# Side-chain requirements of a nanobody against UPF0213 protein Dd703_3334

The surface covered by the nanobody on UPF0213 protein Dd703_3334, from Enterobacterales, comprised β-strands bearing hydrophobic side chains and a histidine, together with the N-terminus and neighbouring loops and helices. Structures and outcomes were computed rather than measured, each effect resting on a model's assessment of the predicted interface.

Target sequence: MTTSTTLWFLYILRTTGGQLYTGITTDVTRRLAQHQAGKGARSLRGKGALALVYHCVVNDRSAALKWEYRVKQLTKKQKERLVQTQPLHVADFFSRLRAD

Starting nanobody: QVQLVESGGGLVQPGGSLRLSCAASGFSFSTYPNVHMGWFRQAPGQGLEAVAAIRLSDGYTYYADSVKGRFTISRDNSKNTLYLQMNSLRAEDTAVYYCAAEFRYSTPVGTFKMYWGQGTLVTVSS

Predicted structure:
Amino acid sequence: MTTSTTLWFLYILRTTGGQLYTGITTDVTRRLAQHQAGKGARSLRGKGALALVYHCVVNDRSAALKWEYRVKQLTKKQKERLVQTQPLHVADFFSRLRAD
Amino acid sequence: QVQLVESGGGLVQPGGSLRLSCAASGFSFSTYPNVHMGWFRQAPGQGLEAVAAIRLSDGYTYYADSVKGRFTISRDNSKNTLYLQMNSLRAEDTAVYYCAAEFRYSTPVGTFKMYWGQGTLVTVSS
Repeated sequence: MTTSTTLWFLYILRTTGGQLYTGITTDVTRRLAQHQAGKGARSLRGKGALALVYHCVVNDRSAALKWEYRVKQLTKKQKERLVQTQPLHVADFFSRLRAD
Repeated sequence: QVQLVESGGGLVQPGGSLRLSCAASGFSFSTYPNVHMGWFRQAPGQGLEAVAAIRLSDGYTYYADSVKGRFTISRDNSKNTLYLQMNSLRAEDTAVYYCAAEFRYSTPVGTFKMYWGQGTLVTVSS
């Protein structure tokens, strides 16, 4: 089963102050540890404990970049609703937005 | 220990149908509501593609656009088995199909663990 192909994830972190951060990675556990150690995104440095509040599998890097961009364009209220809803795939959230 | 065993792959003509099964052991679909299960596939030289997924707690489903209307994910809790019914098969559905289970843990760190089956080959060819 070993493959050279890497699975990508979209994830959302919440800071102690309540801010939401969206990212993509091939290894959520390692990336969260990097952020927590101050070795990840500059915007997360000094923000206290970070909590993983959402993740989903996205197919590849191209899909991950697409969904990261779209999620980053959401308002804070919309991101909180996404986290509350916990869709199996982020695409389902955007489909529901269009139906509203 | 969690184990997932796929079966039901094979050679099928375009337009045909096939049903994949994934027998799970080491946990119960009925008692572990924080498990998401799904099917992934990988064609030669391609990346993994999420095909369909189901949330065991409430039966909510997801389908990739490429398979909507043709594939159906389902489960039978009494048999601890996940299924993928594949209809109207096309050559581009040819791939190794993997069953996966994602266990989610409600900690402040937010951890999860993925378990994978060995895969079952589906070939769609004249």

Numbering ran sequentially along each chain, without an antibody scheme. All substitutions were made in the nanobody, each on the best sequence so far, termed the working design.

## Design 1

R55→S in CDR2 and R104→G in CDR3 removed arginines that hydrogen-bonded to the target backbone at Q86 and H55, respectively. Scoring placed the pair far below the starting design. No reliable pose emerged, possibly because both bonds were lost, although neither substitution was isolated.

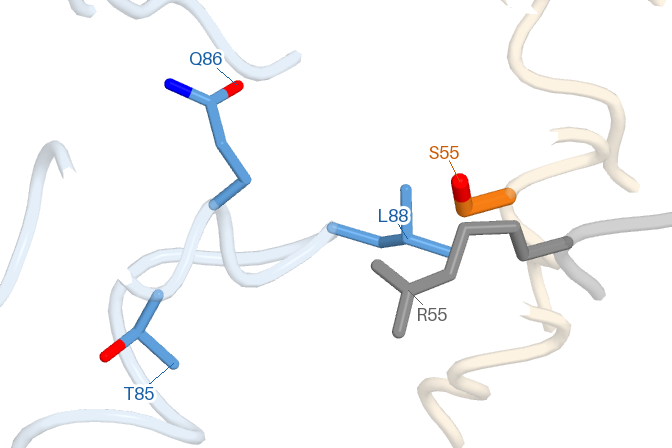
R55→S beside target T85, Q86 and L88, with the old side chain gray, the new orange and target residues blue. Dashes in these pictures mark polar contacts in a single prediction; the text follows the consensus of the predictions, so the two can differ.

## Design 2

R104→K changed only the arginine that lay against target H55 and bonded to its backbone. With lysine in place, predicted binding was maintained, and the working design stood. The lysine bonded to target Q86 instead, which may have compensated.

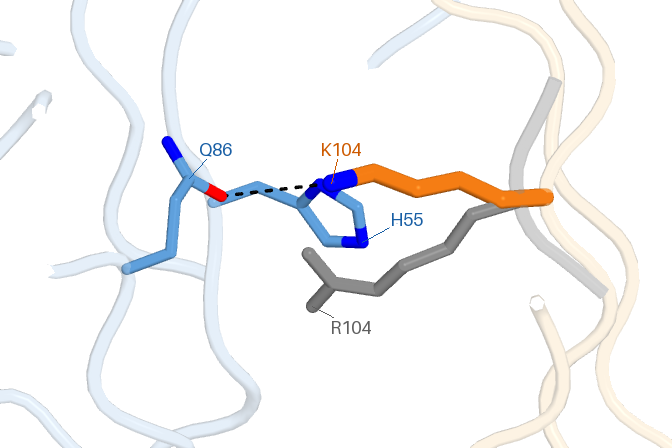
R104→K beside target H55 and Q86.

## Design 3

A53→G, R55→E and V109→Y altered an alanine grazing target L88, the arginine bonded to target Q86, and a valine grazing target L32 and L52. The predicted verdict was strongly unfavorable. The nanobody could not be placed reliably, and charge reversal at 55 was one plausible cause.

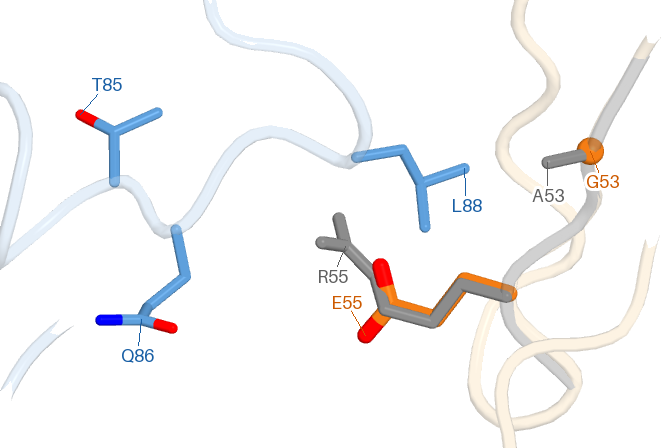
R55→E and A53→G, laid onto the earlier pose, beside target T85, Q86 and L88.

## Design 4

E102→D shortened a CDR3 acid that touched and hydrogen-bonded to target H55. The prediction placed it above the working design, and it was adopted. Aspartate kept both interactions, while nanobody L48, Y60 and F112 gained contacts with target T5, R96 and L52, respectively. The shorter side chain perhaps allowed closer seating.

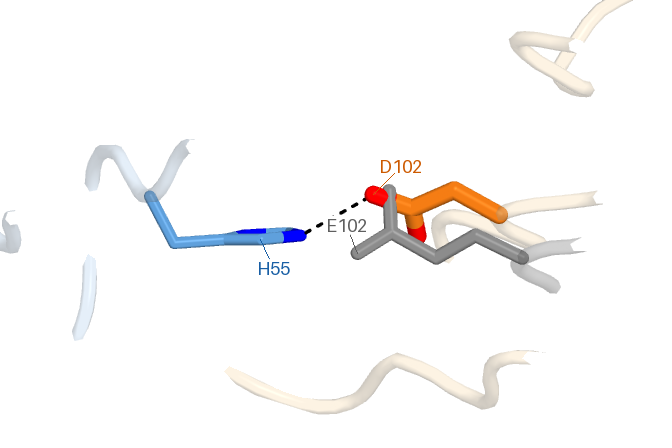
E102→D beside target H55.

## Design 5

A53→F enlarged a CDR2 residue now resting on target L88. Modelled binding was about the same, and alanine was retained. The ring met the same leucine and nanobody Y60 stopped packing against target R96, suggesting room for bulk but no net benefit.

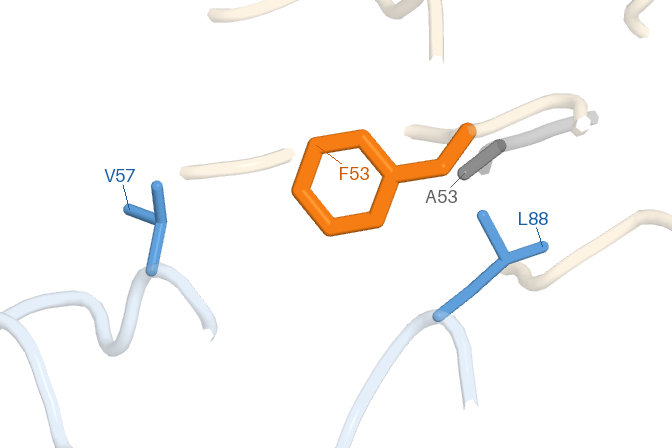
A53→F beside target V57 and L88.

## Design 6

D102→L replaced the acid bonded to target H55 with a nonpolar side chain of similar shape. The computed verdict was strongly unfavorable. No dependable pose was found, consistent with the histidine needing a polar partner here.

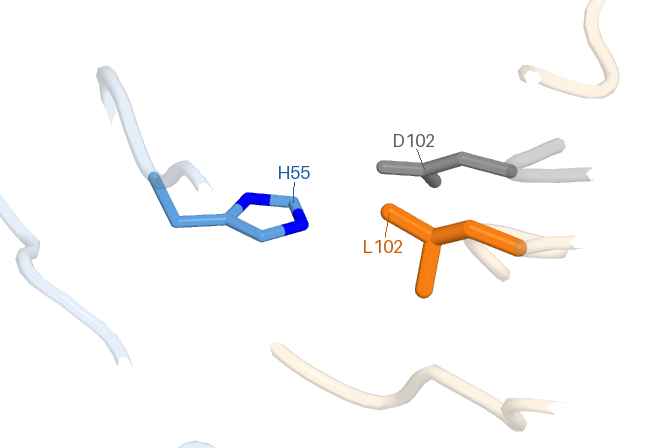
D102→L beside target H55.

## Design 7

Y62→I removed a CDR2 ring lying on target L88 and H89, and F112→E a CDR3 ring contacting target F9, V28, L52 and H55. Scoring put the pair far below the working design. The pose was unresolved. A charge in a largely nonpolar patch was probably costly, though the tyrosine's loss may have contributed.

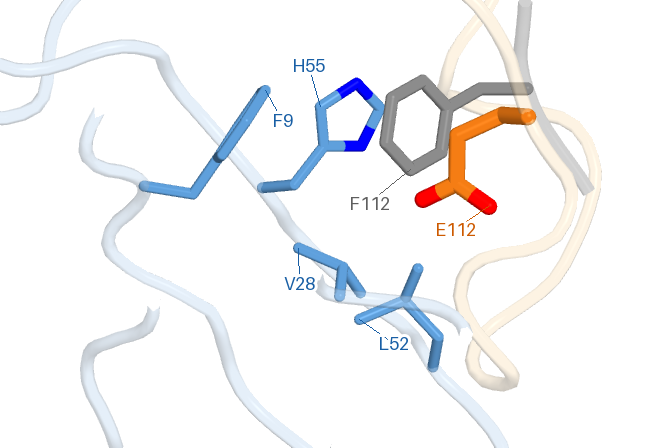
F112→E, laid onto the earlier pose, beside target F9, V28, L52 and H55.

## Design 8

F112→L placed a smaller hydrophobic residue at that same patch. Binding was predicted to hold, and phenylalanine stayed. Leucine contacted only target H55 in a shifted pose, where nanobody R104 gained a hydrogen bond to that histidine while A50 and Y60 lost theirs to target N59 and R96. The rearrangement may have offset the missing ring.

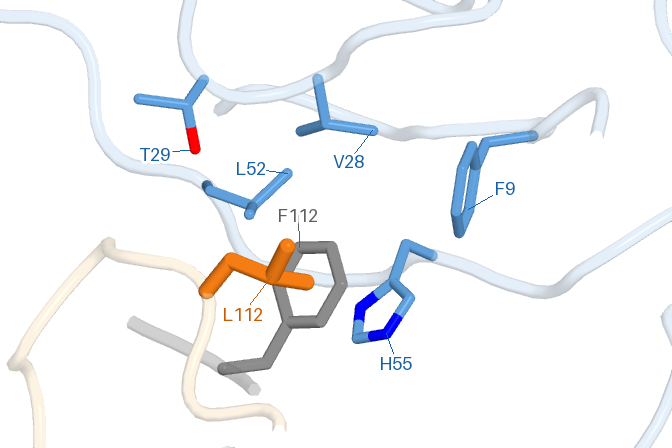
F112→L beside target F9, V28, T29, L52 and H55.

## Design 9

R104→A truncated the arginine now bonded to both target Q86 and the backbone of target H55. The modelled verdict was unfavorable. Alanine scarcely reached either residue. Since lysine had been tolerated, the position appeared to suit a long, basic hydrogen-bond donor.

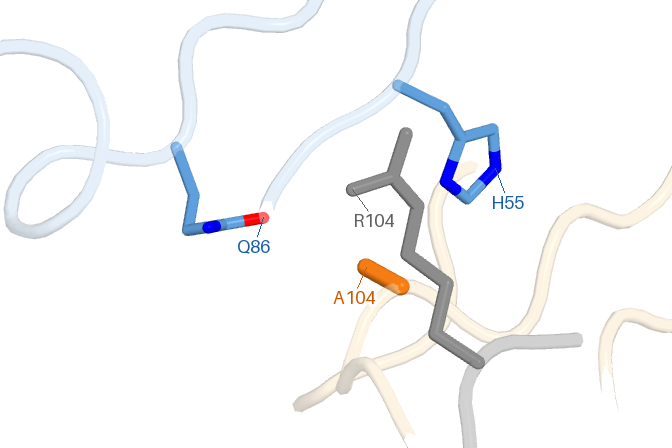
R104→A beside target H55 and Q86.

## Design 10

Y60→S removed a CDR2 tyrosine that touched and hydrogen-bonded to target D92 and R96. Scoring ranked it above the working design, and it was carried forward. Serine only brushed target L88, and nanobody L48 lost its contact with target T5, so the contacts did not explain the gain.

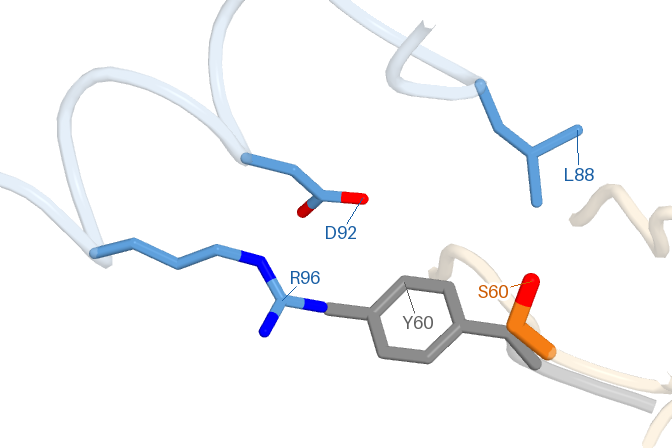
Y60→S beside target L88, D92 and R96.

## Design 11

T107→G and M114→I changed two CDR3 residues, the first without stable target contact and the second lying on target F9 and V57. With both applied, predicted binding was enhanced, and both were kept. Glycine made no lasting contact, and isoleucine retained only target F9. A change in loop conformation from either substitution could have been responsible.

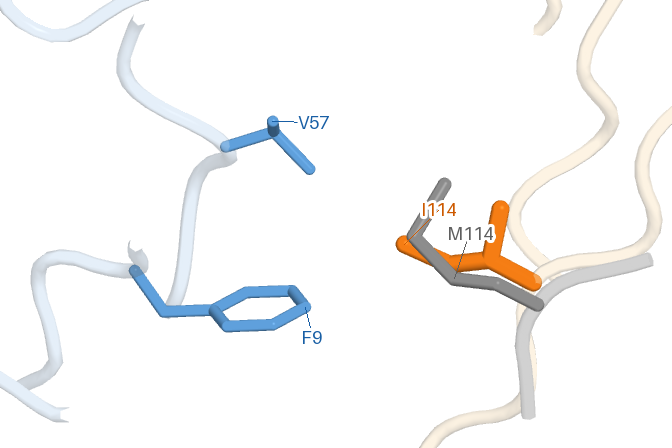
M114→I beside target F9 and V57.

## Design 12

D102→E restored the longer acid at the position bonded to target H55. The predicted verdict was unfavorable. Glutamate kept the histidine contacts, and nanobody V109 gained one with target L32. As in design 4, side-chain length seemed to matter beyond the mere presence of a bond.

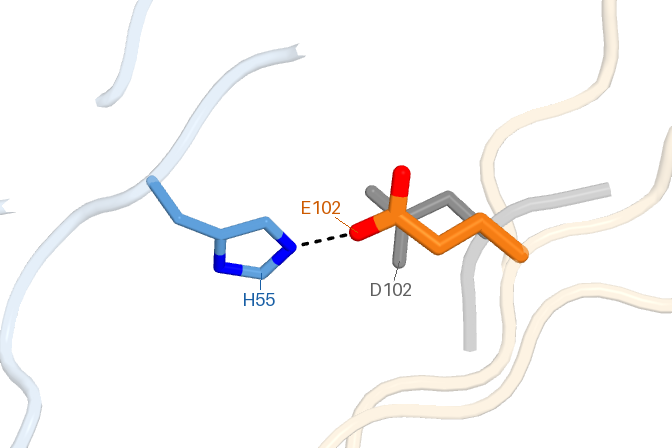
D102→E beside target H55.

## Design 13

T31→S and P33→G altered CDR1 residues lacking stable target contacts, while T111→S altered a CDR3 residue grazing target L52. The prediction placed the combination above the working design, which it replaced. Contacts at all three positions were unchanged, leaving the improvement unexplained.

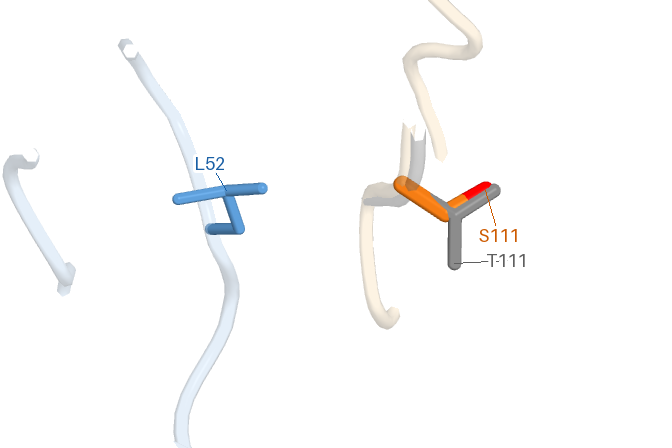
T111→S beside target L52.

## Design 14

P108→F replaced a CDR3 proline that lightly touched target A51. Modelled binding was greatly reduced. Phenylalanine found no stable partner. Although nanobody Y105 gained contact with target L52, V109 lost its backbone hydrogen bond to that residue, and E49 its contact with target N59. Proline may have shaped the loop for backbone pairing.

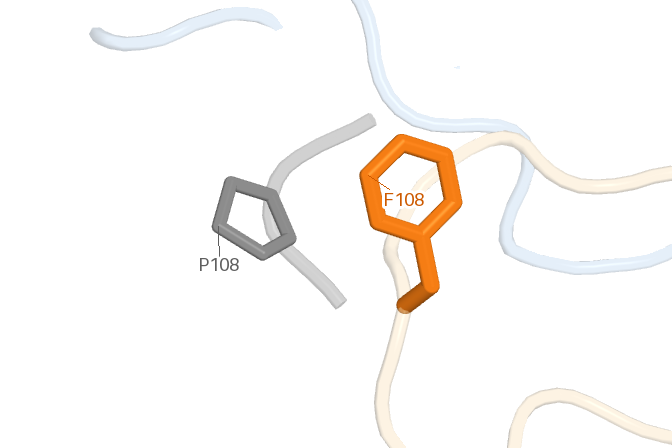
P108→F, with the old binder laid onto the new pose and no target residue close enough to draw.

## Design 15

F112→L was applied to the updated working design, where the ring still contacted target F9, V28, L52 and H55. The computed verdict was strongly unfavorable. Leucine kept all but target L52, whose backbone bond to nanobody V109 also disappeared. The contrast with design 8 suggested that intervening substitutions had made the loop more dependent on phenylalanine.

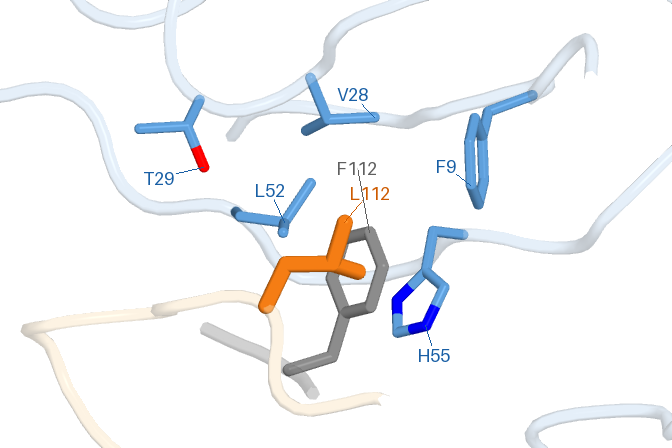
F112→L beside target F9, V28, T29, L52 and H55.

## Design 16

I54→L, V109→Y and F112→L changed a CDR2 residue grazing target L88 and two CDR3 residues engaging target L52. Scoring placed them far below the working design. Position 54 stayed marginal, tyrosine met target A49 without the backbone bond, and L112 again missed target L52. F112→L alone could have accounted for the decline.

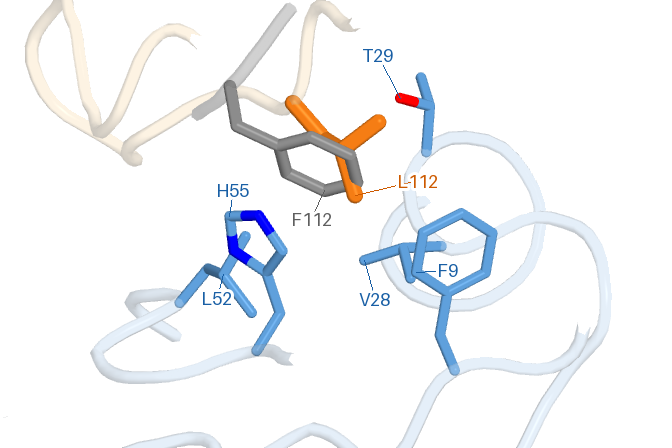
F112→L beside target F9, V28, T29, L52 and H55.

## Design 17

S106→R replaced a CDR3 serine without lasting contacts, and F112→Y added a hydroxyl to the ring on the hydrophobic patch. With both applied, predicted binding fell sharply. Arginine reached target Q86, while tyrosine bonded to target H55 but lost target L52. The hydroxyl may have displaced the ring, though its effect was not isolated.

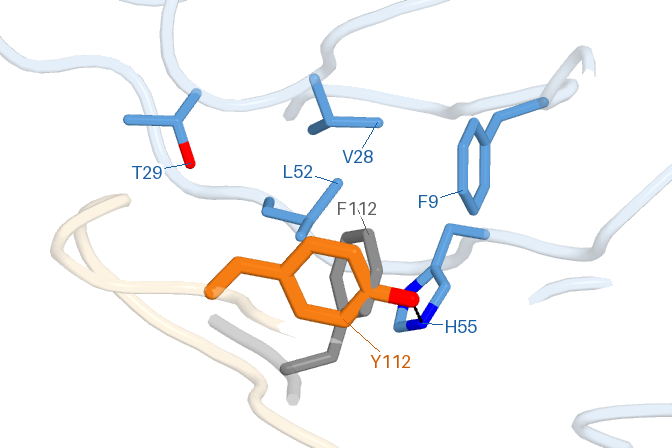
F112→Y beside target F9, V28, T29, L52 and H55.

## Design 18

V109→M and S111→Y enlarged two residues at target L52, the first paired with its backbone and the second just touching it. The modelled verdict was unfavorable. Both interactions persisted, so the contacts offered no explanation.

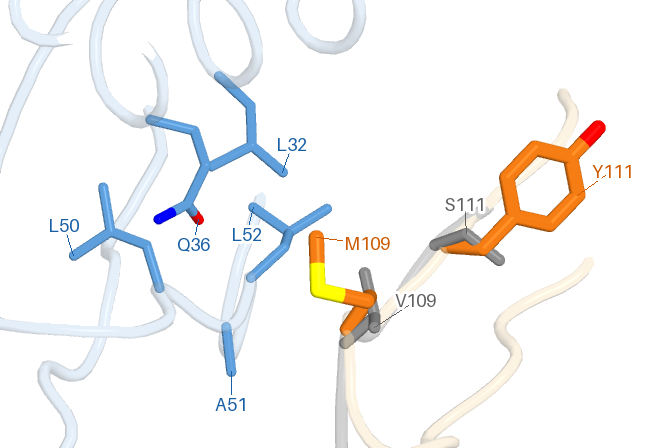
V109→M and S111→Y beside target L32, Q36, L50, A51 and L52.

## Design 19

G110→V replaced a CDR3 glycine grazing target L52, alongside F112→Y at the hydrophobic patch. The prediction ranked the pair far below the working design. The pose shifted, valine made no stable contact, and tyrosine bonded to target H55 but lost target F9. Framework contacts with target M1 and N59 also vanished. Either loop strain or the hydroxyl could have been responsible.

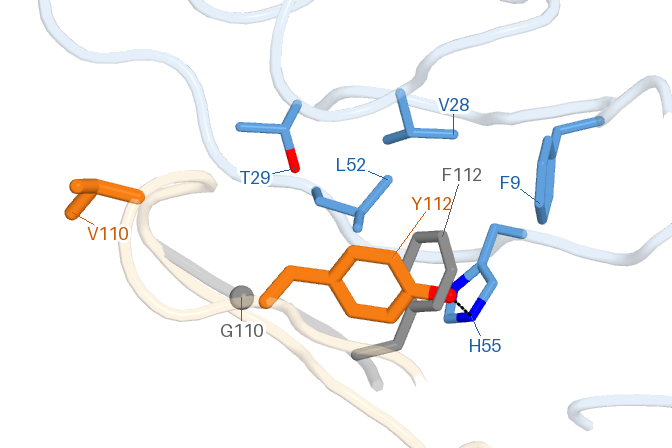
F112→Y and G110→V beside target F9, V28, T29, L52 and H55.

## The final design and the target's preferences

Design 13 was the best overall, carrying T31→S, P33→G, Y60→S, E102→D, T107→G, T111→S and M114→I. It ranked far above the start, with a confidently predicted interface.

Final sequence: QVQLVESGGGLVQPGGSLRLSCAASGFSFSSYGNVHMGWFRQAPGQGLEAVAAIRLSDGSTYYADSVKGRFTISRDNSKNTLYLQMNSLRAEDTAVYYCAADFRYSGPVGSFKIYWGQGTLVTVSS

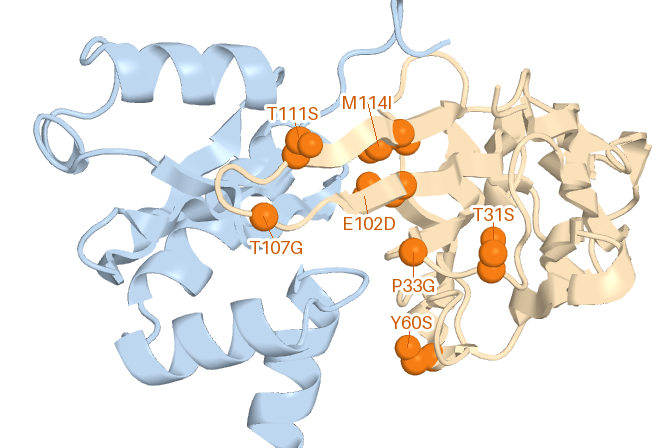
The final complex, with the target pale blue, the nanobody pale orange and the substituted side chains as orange spheres.

The predictions favored an interface centred on CDR3. Target H55 was best served by aspartate at nanobody position 102, with a long basic residue at 104 reaching that histidine or target Q86. Phenylalanine at 112 covered target F9, V28, L52 and H55, while nanobody V109 paired with the backbone of target L52, probably aided by the adjacent proline. Around this core, nanobody H36, A53 and Y62 met target L88, R55 bonded to the nearby target backbone, and framework aromatics covered target M1, L7 and V57. Serine was preferred to tyrosine at 60.

The predictions disfavored glutamate or leucine at 102, alanine at 104, phenylalanine at 108 and, in the final background, leucine at 112. Removing R55, enlarging positions 109 to 111 or making 112 more polar also accompanied poorer predicted binding, although these were tested only in combinations.